A proline stands out in this site on YqaA, a bacterial membrane protein with a SNARE-associated domain. It sits with an alanine and two glycines in a short loop between largely hydrophobic helices.

The target sequence is: MQDIGFEIGGLFLSAFISSTIAPGGSEAVLAYMVAAGHYQVGLLVIVATIGNTLGAMTTWGLGVLAAKKFPVATLLSEKKQKALDVVRKKGIWTLFFTWLPVVGDALCFAGGWLKLPFFQACLIILLGKLGRYAVIAWMFG

The starting design, a 66-residue minibinder, is: SKEIIAKELEKEIAEDTKYLKAFKAIIAAMKKNGGDEDIIAILEFFRFLLEKAIKFHKSLLKKLQQ

Modelled complex:
Amino acid sequence: MQDIGFEIGGLFLSAFISSTIAPGGSEAVLAYMVAAGHYQVGLLVIVATIGNTLGAMTTWGLGVLAAKKFPVATLLSEKKQKALDVVRKKGIWTLFFTWLPVVGDALCFAGGWLKLPFFQACLIILLGKLGRYAVIAWMFG
Amino acid sequence: SKEIIAKELEKEIAEDTKYLKAFKAIIAAMKKNGGDEDIIAILEFFRFLLEKAIKFHKSLLKKLQQ
């Protein structure tokens, strides 16, 4: 059925965009789809988490590239500079909070800029985002 | 809760549209001034994804309001 591929792909896309370009939106999409009741809640949470985590890893890659081109952090936006300071001081576990709106993208960027261990960072980011989507699913399920 | 979801979707569509306009403007400026073709291609990919996301969010808002 066309609606299944469109809706699941749309949730993935919304989640991916939320952690790369334009924060927000995927939570509302997830809430809608959970409340509509057409899909298993676990499937929706997994799709949203994977999409959002892949978007976060894309933002991570942008941080790596930015560090190569702009080795002086003062050329970055104030939000990105603050995120770098937080990650430098508090370590890789700050990436657990990448689910926070607005600041989450800056934390992912900072992780890439500082070249934190990729695999560990990915798992920590994934767990935080899974937690957020699971809470939303519980609230609307 | 339908009202809450609809409000959030409307807000998201408005924000996504602002970002889309910015992406289009940046891409146009880079093409006009001979910007890096690889960077232009990356921006075009994100513009494409953002357009698809806007269409998807609008389709959900329409279904919610029926």

All structures and outcomes described here are a model's predictions, plausible but untested by experiment.

The binder's first helix runs past target Tyr32 and Ala28 to the loop, while its second lies along target Ile21, Leu13 and Phe6. Each candidate is compared with the working design, the best so far. Substitutions are always in the binder, and target residues are marked as such.

The first candidate has threonine in place of Ser1, isoleucine in place of Phe46, histidine in place of Leu49 and glycine in place of Leu64, which together are predicted to strongly disfavor binding. No reliable complex emerges. Phe46 ordinarily rests on target Ile21 and Thr58, Leu49 on target Leu13 and Phe16, and Leu64 on target Tyr32, so lost hydrophobic packing is a plausible cause.

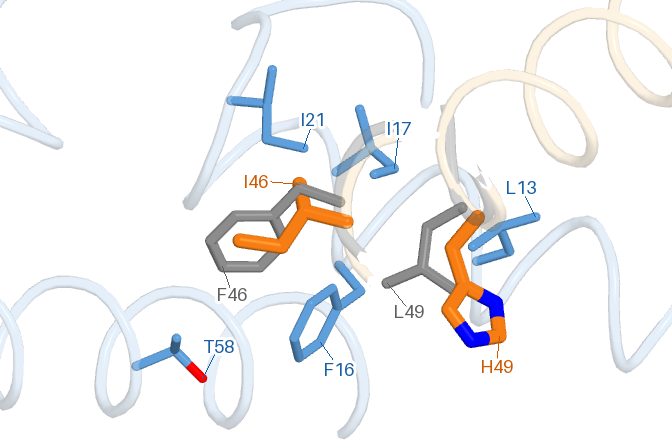
Isoleucine in place of Phe46 and histidine in place of Leu49 are laid onto the earlier pose near target Leu13, Phe16, Ile21 and Thr58, with old side chains gray, new ones orange and target residues blue. Each close-up shows one of several predicted models, with close polar atoms joined by dashes; the discussion ignores those that don't recur across predictions.

The binder with isoleucine in place of Glu15 should bind more avidly than the working design. Both side chains only graze target Ala22 and Pro23 from the first helix, but Leu50 now meets target Ile21. A nonpolar residue may suit this edge of the loop better than a charge. Ile15 is carried forward.

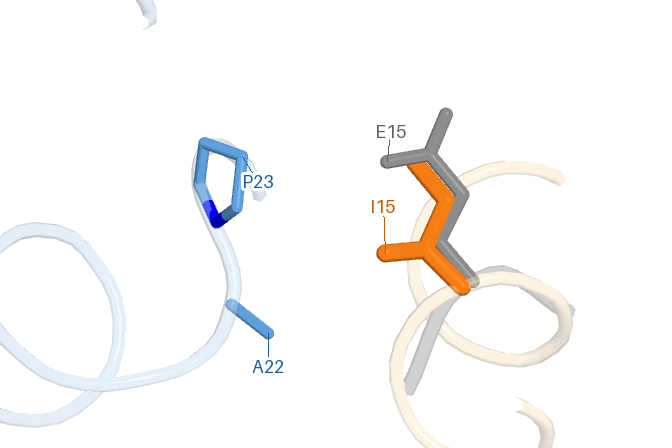
Isoleucine in place of Glu15 is shown beside target Ala22 and Pro23.

The predicted outcome of isoleucine in place of Phe56 and lysine in place of His57 is a loss of binding. In the second helix, position 56 keeps target Phe6 and Gly10 but gives up target Glu7 and Val29. Position 57 trades a hydrogen bond with target Ser14 for one with the backbone of target Gly25, which loses its bond to Glu12. Either substitution could be responsible.

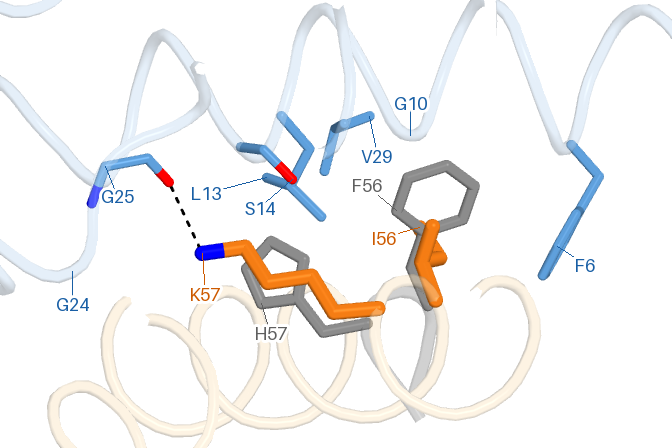
Isoleucine in place of Phe56 and lysine in place of His57 appear with target Phe6, Ser14, Gly25 and Val29.

Phenylalanine in place of Leu9, in the first helix, is predicted to disfavor binding. The ring reaches beyond target Ala28 to target Val29 and Tyr32, but Leu50 leaves target Ile21 and His57 stops packing against target Ser14. In this setting, the added bulk may unsettle the second helix.

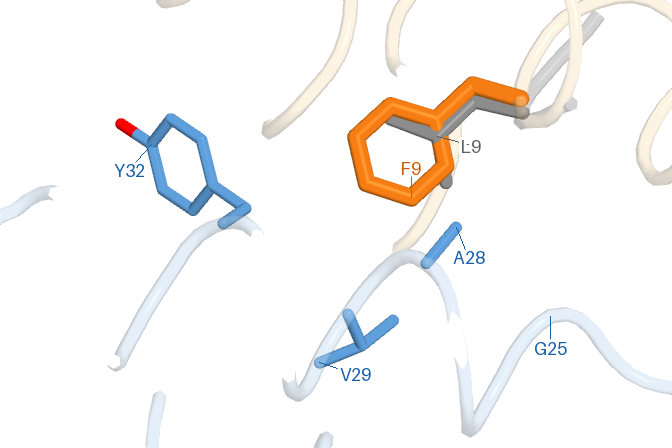
Phenylalanine in place of Leu9 is shown with target Ala28, Val29 and Tyr32.

A candidate with valine in place of Ser1 and tryptophan in place of Leu49 should bind far less avidly than the working design. Its placement on the target is uncertain. Ser1 only brushes target Phe140, whereas Leu49 lies against target Leu13 and Phe16, so crowding by the indole is the likelier explanation, though it is not tested alone.

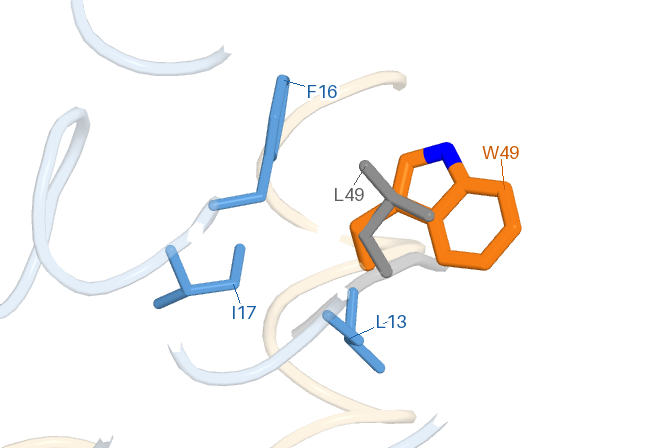
Tryptophan in place of Leu49 is drawn near target Leu13, Phe16 and Ile17.

The expected outcome of arginine in place of Glu8, aspartate in place of Glu12, threonine in place of Phe46 and aspartate in place of Phe56 is a large loss of binding. The model finds no convincing arrangement. Two interface rings give way to small polar groups, and Asp56 could repel target Glu7, but the effects cannot be separated.

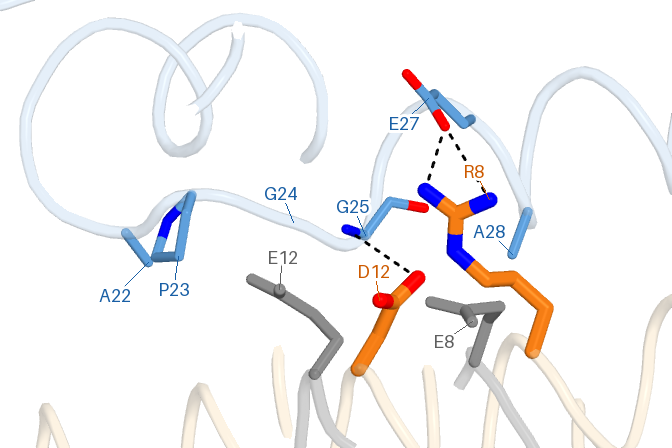
Aspartate in place of Glu12 and arginine in place of Glu8 appear near target Gly24, Gly25 and Ala28.

Valine in place of Ile5, tryptophan in place of Asp16, valine in place of Leu50 and glutamine in place of Ser59 are together computed to disfavor binding. Trp16 spreads across the loop and hydrogen-bonds to the backbone of target Pro23. However, position 5 loses target Ala31, Phe23 loses target Ile21 and Leu49 loses target Phe16, which may outweigh the new contacts.

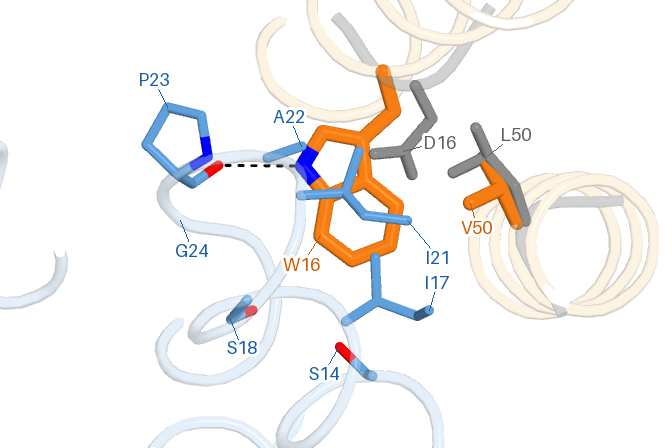
Tryptophan in place of Asp16 and valine in place of Leu50 are shown with target Ile17, Ile21 and Pro23.

With glutamine in place of Lys52 and isoleucine in place of Phe56, the binder should bind less avidly than the working design. Position 52 remains at the fringe of target Leu13. Ile56 gains that leucine but loses target Phe6, Glu7 and Val29, and Ala53 and His57 also shed packing, suggesting a poorer seat for the second helix.

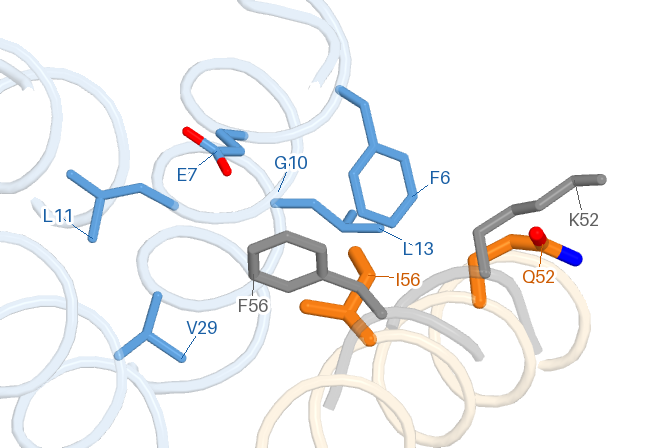
Isoleucine in place of Phe56 and glutamine in place of Lys52 appear with target Phe6, Gly10 and Leu13.

The modelled outcome of phenylalanine in place of Leu60 is a loss of binding. This second-helix position keeps target Val29 and Tyr32 and adds target Met33, so the contacts do not explain the result.

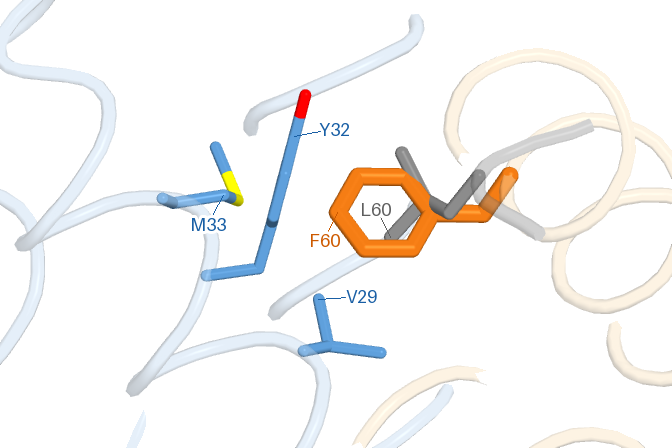
Phenylalanine in place of Leu60 is drawn beside target Val29, Tyr32 and Met33.

Isoleucine in place of Phe56, with serine in place of both His57 and Lys63, is predicted to strongly disfavor binding. No dependable structure of the complex results. Serine is probably too short to preserve either the His57 hydrogen bond to target Ser14 or the reach of Lys63, and it lacks the charge for the lysine's salt bridge with target Glu7.

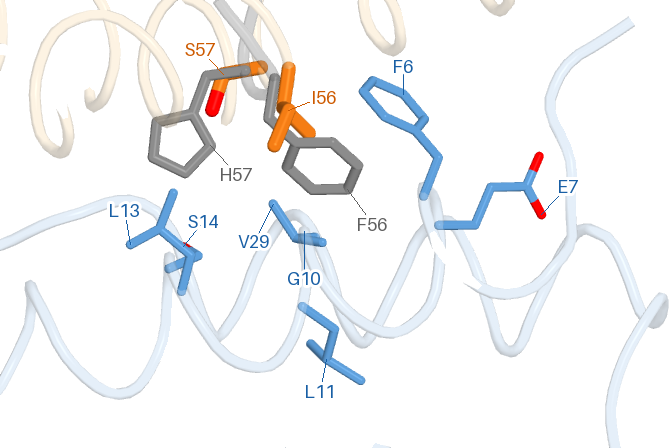
Isoleucine in place of Phe56 and serine in place of His57 appear near target Phe6, Gly10 and Ser14.

A candidate with tryptophan in place of Ile15, histidine in place of Phe56 and phenylalanine in place of Leu60 should bind far less avidly than the working design. It cannot be placed with confidence. The substitutions alter both the edge of the loop contact and the packing around target Val29, leaving the cause unresolved.

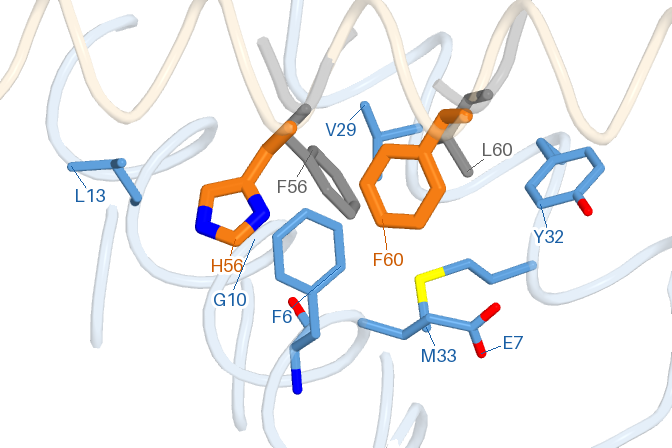
Histidine in place of Phe56 and phenylalanine in place of Leu60 are drawn near target Phe6, Val29 and Tyr32.

The predicted outcome of alanine in place of Glu12 and tyrosine in place of Phe23 is a gain in binding. Ala12 forfeits the hydrogen bond to the backbone of target Gly25, while Tyr23, further along the first helix, keeps its ring on target Ile21 and adds a bond to that residue's backbone. Ile15 settles onto target Pro23, and Asp36 forms a salt bridge with target Lys69. Removing a charge beside the loop and adding the hydroxyl may each help, and both substitutions are kept.

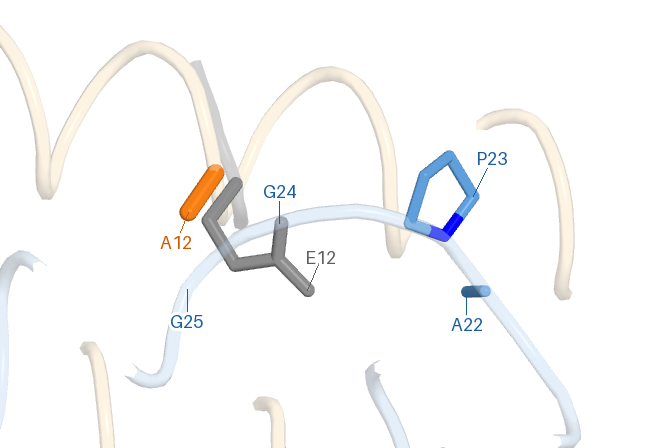
Alanine in place of Glu12 is shown beside the target loop, Ala22 to Gly25.

Histidine in place of Asp16, glutamate in place of Asp38, threonine in place of Ser59 and valine in place of Leu64 are together expected to favor binding. Where aspartate only skims the loop, His16 hydrogen-bonds to the backbone of target Ala22, Pro23 and Gly24. Loops often leave backbone groups free for such a partner. Thr59 closes on target Phe6, Val64 retains target Tyr32, and Glu38 has no steady contact here. All four enter the working design.

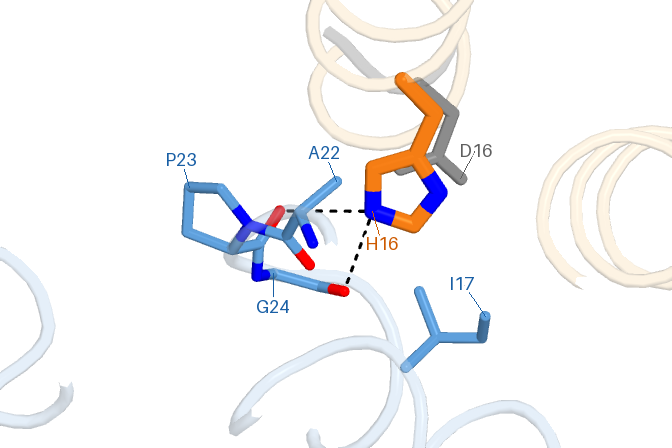
Histidine in place of Asp16 appears with target Ile17, Ala22, Pro23 and Gly24.

The binder with isoleucine in place of Leu49, phenylalanine in place of Leu50 and histidine in place of Leu60 should bind far less avidly than the working design. Positions 49 and 50 both leave target Ile21, and His16 loses its bonds to target Pro23 and Gly24. His60 bonds to target Glu7 but gives up target Val29. Repacking the second helix appears to disturb the first helix's hold on the loop.

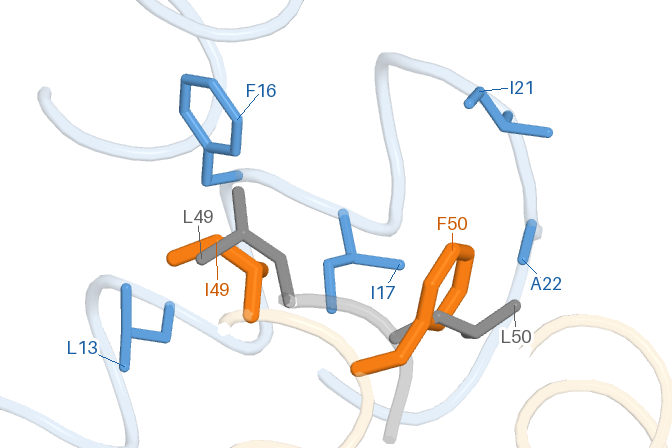
Isoleucine in place of Leu49 and phenylalanine in place of Leu50 are shown with target Leu13, Ile17 and Ile21.

The computed outcome of valine in place of both Phe46 and Phe56, tyrosine in place of Leu49 and threonine in place of Lys63 is a large loss of binding. Contacts thin all along the second helix: position 46 loses target Thr58 and Leu62, position 49 loses target Phe16 and Ile21, and position 56 keeps only target Gly10. The salt bridge to target Glu7 and the Tyr23 hydrogen bond also disappear.

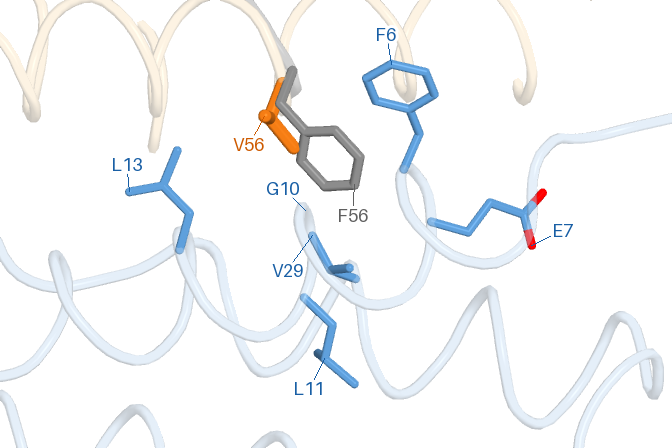
Valine in place of Phe56 is drawn with target Phe6, Gly10 and Val29.

Asparagine in place of Phe45 and serine in place of Phe56 are predicted to have a neutral influence on binding. Position 45 makes no lasting contact in either form, while Ser56 lets go of target Phe6 and Val29 and scarcely reaches target Gly10. The ring at 56 therefore seems dispensable here, which cautions against blaming earlier losses on its removal alone. The working design is unchanged.

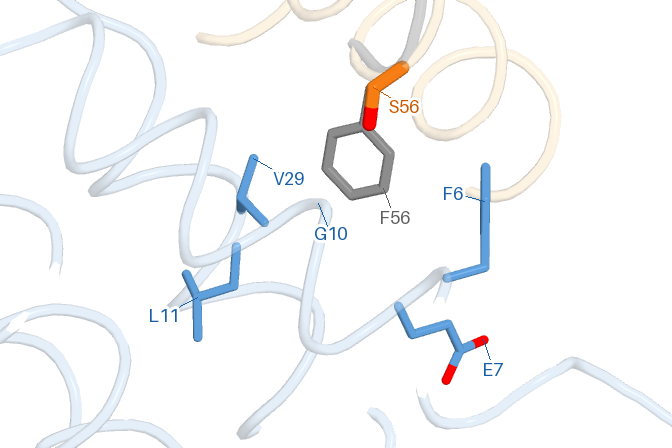
Serine in place of Phe56 appears near target Phe6, Gly10 and Val29.

A candidate with phenylalanine in place of both Leu9 and Leu60, and leucine in place of Phe56, should bind more avidly than the working design. Phe9 again adds target Val29 and Tyr32. Leu56 withdraws from target Val29, and Phe60 now extends to target Phe6 and Glu7. Each new phenylalanine is unfavorable alone in an earlier design, so the smaller residue at 56 may make room for them, although the intervening substitutions could also matter. All three are carried forward.

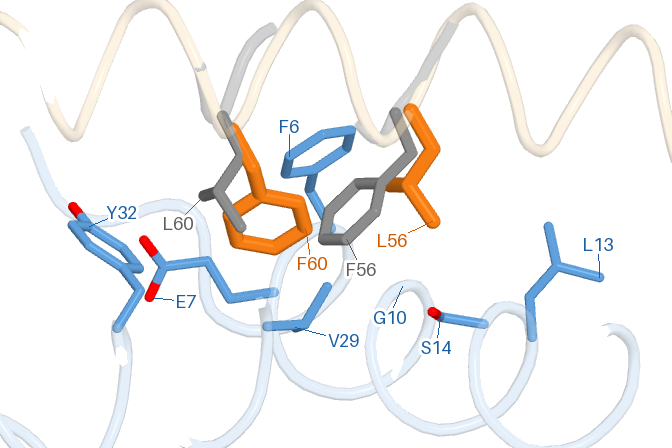
Leucine in place of Phe56 and phenylalanine in place of Leu60 are shown with target Phe6, Glu7, Val29 and Tyr32.

The expected outcome of aspartate in place of His16 is a loss of binding. Restoring the original residue removes the backbone hydrogen bonds to target Ala22, Pro23 and Gly24, probably because a carboxylate is shorter and cannot donate to carbonyls. This single substitution shows that His16 contributes in its own right.

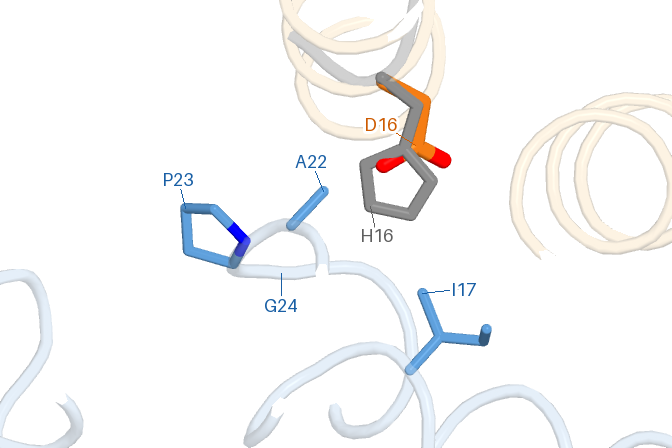
Aspartate in place of His16 is drawn beside target Ala22, Pro23 and Gly24.

Valine in place of Leu49 and tyrosine in place of Ala53 are predicted to strongly disfavor binding. Val49 retains target Ile17 and Ile21. Tyr53 keeps the alanine's contact with target Ile17 and bonds to the backbone of target Ser14, Ser18 and Gly24, but His16 loses target Ala22 and Ile15 loses target Pro23. The large ring may be displacing the first helix from the loop.

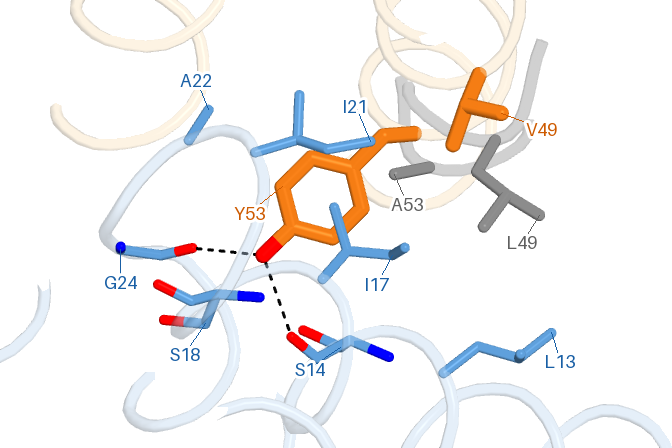
Tyrosine in place of Ala53 and valine in place of Leu49 appear with target Ser14, Ile17, Ser18, Ile21 and Gly24.

The best design overall carries Phe9, Ala12, Ile15, His16, Tyr23, Glu38, Leu56, Thr59, Phe60 and Val64. Its interface is modelled with confidence, and it is predicted to bind far better than the start.

Its sequence is: SKEIIAKEFEKAIAIHTKYLKAYKAIIAAMKKNGGDEEIIAILEFFRFLLEKAIKLHKTFLKKVQQ

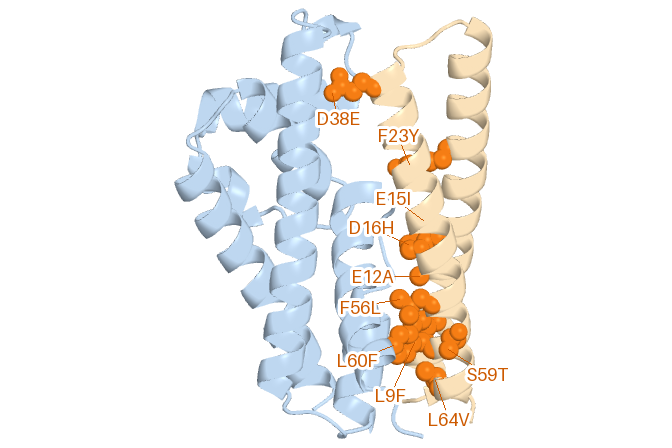
The whole final complex shows the target in pale blue, the binder in pale orange and side chains that differ from the start as orange spheres.

The predictions favor a binder that meets the target's loop backbone with hydrogen-bond donors and surrounds it with nonpolar side chains. Histidine at 16 and isoleucine at 15 have the clearest support, each outperforming an acidic residue in a direct comparison. Alanine at 12 and tyrosine at 23 are supported as a pair. Beside the loop, Phe46, Leu49 and Leu50 join Tyr23 around target Ile21, with a small residue at 53.

Around target Phe6, Val29 and Tyr32, the predictions favor phenylalanines at 9 and 60 in combination with leucine at 56, flanked by Ile5, Thr59 and Val64. The favored design also keeps His57 bonded to target Ser14, Lys63 paired with target Glu7, and acidic residues at 36 and 38 facing target Lys69.

Acidic side chains beside the loop are best avoided, as is bulk at 50 or 53 that may disturb His16. Leu49 deserves caution, since every candidate replacing it suffers a large predicted loss, though always alongside other substitutions. Added contacts tend not to help when they cost the binder its hold on target Ile21 and the adjoining loop.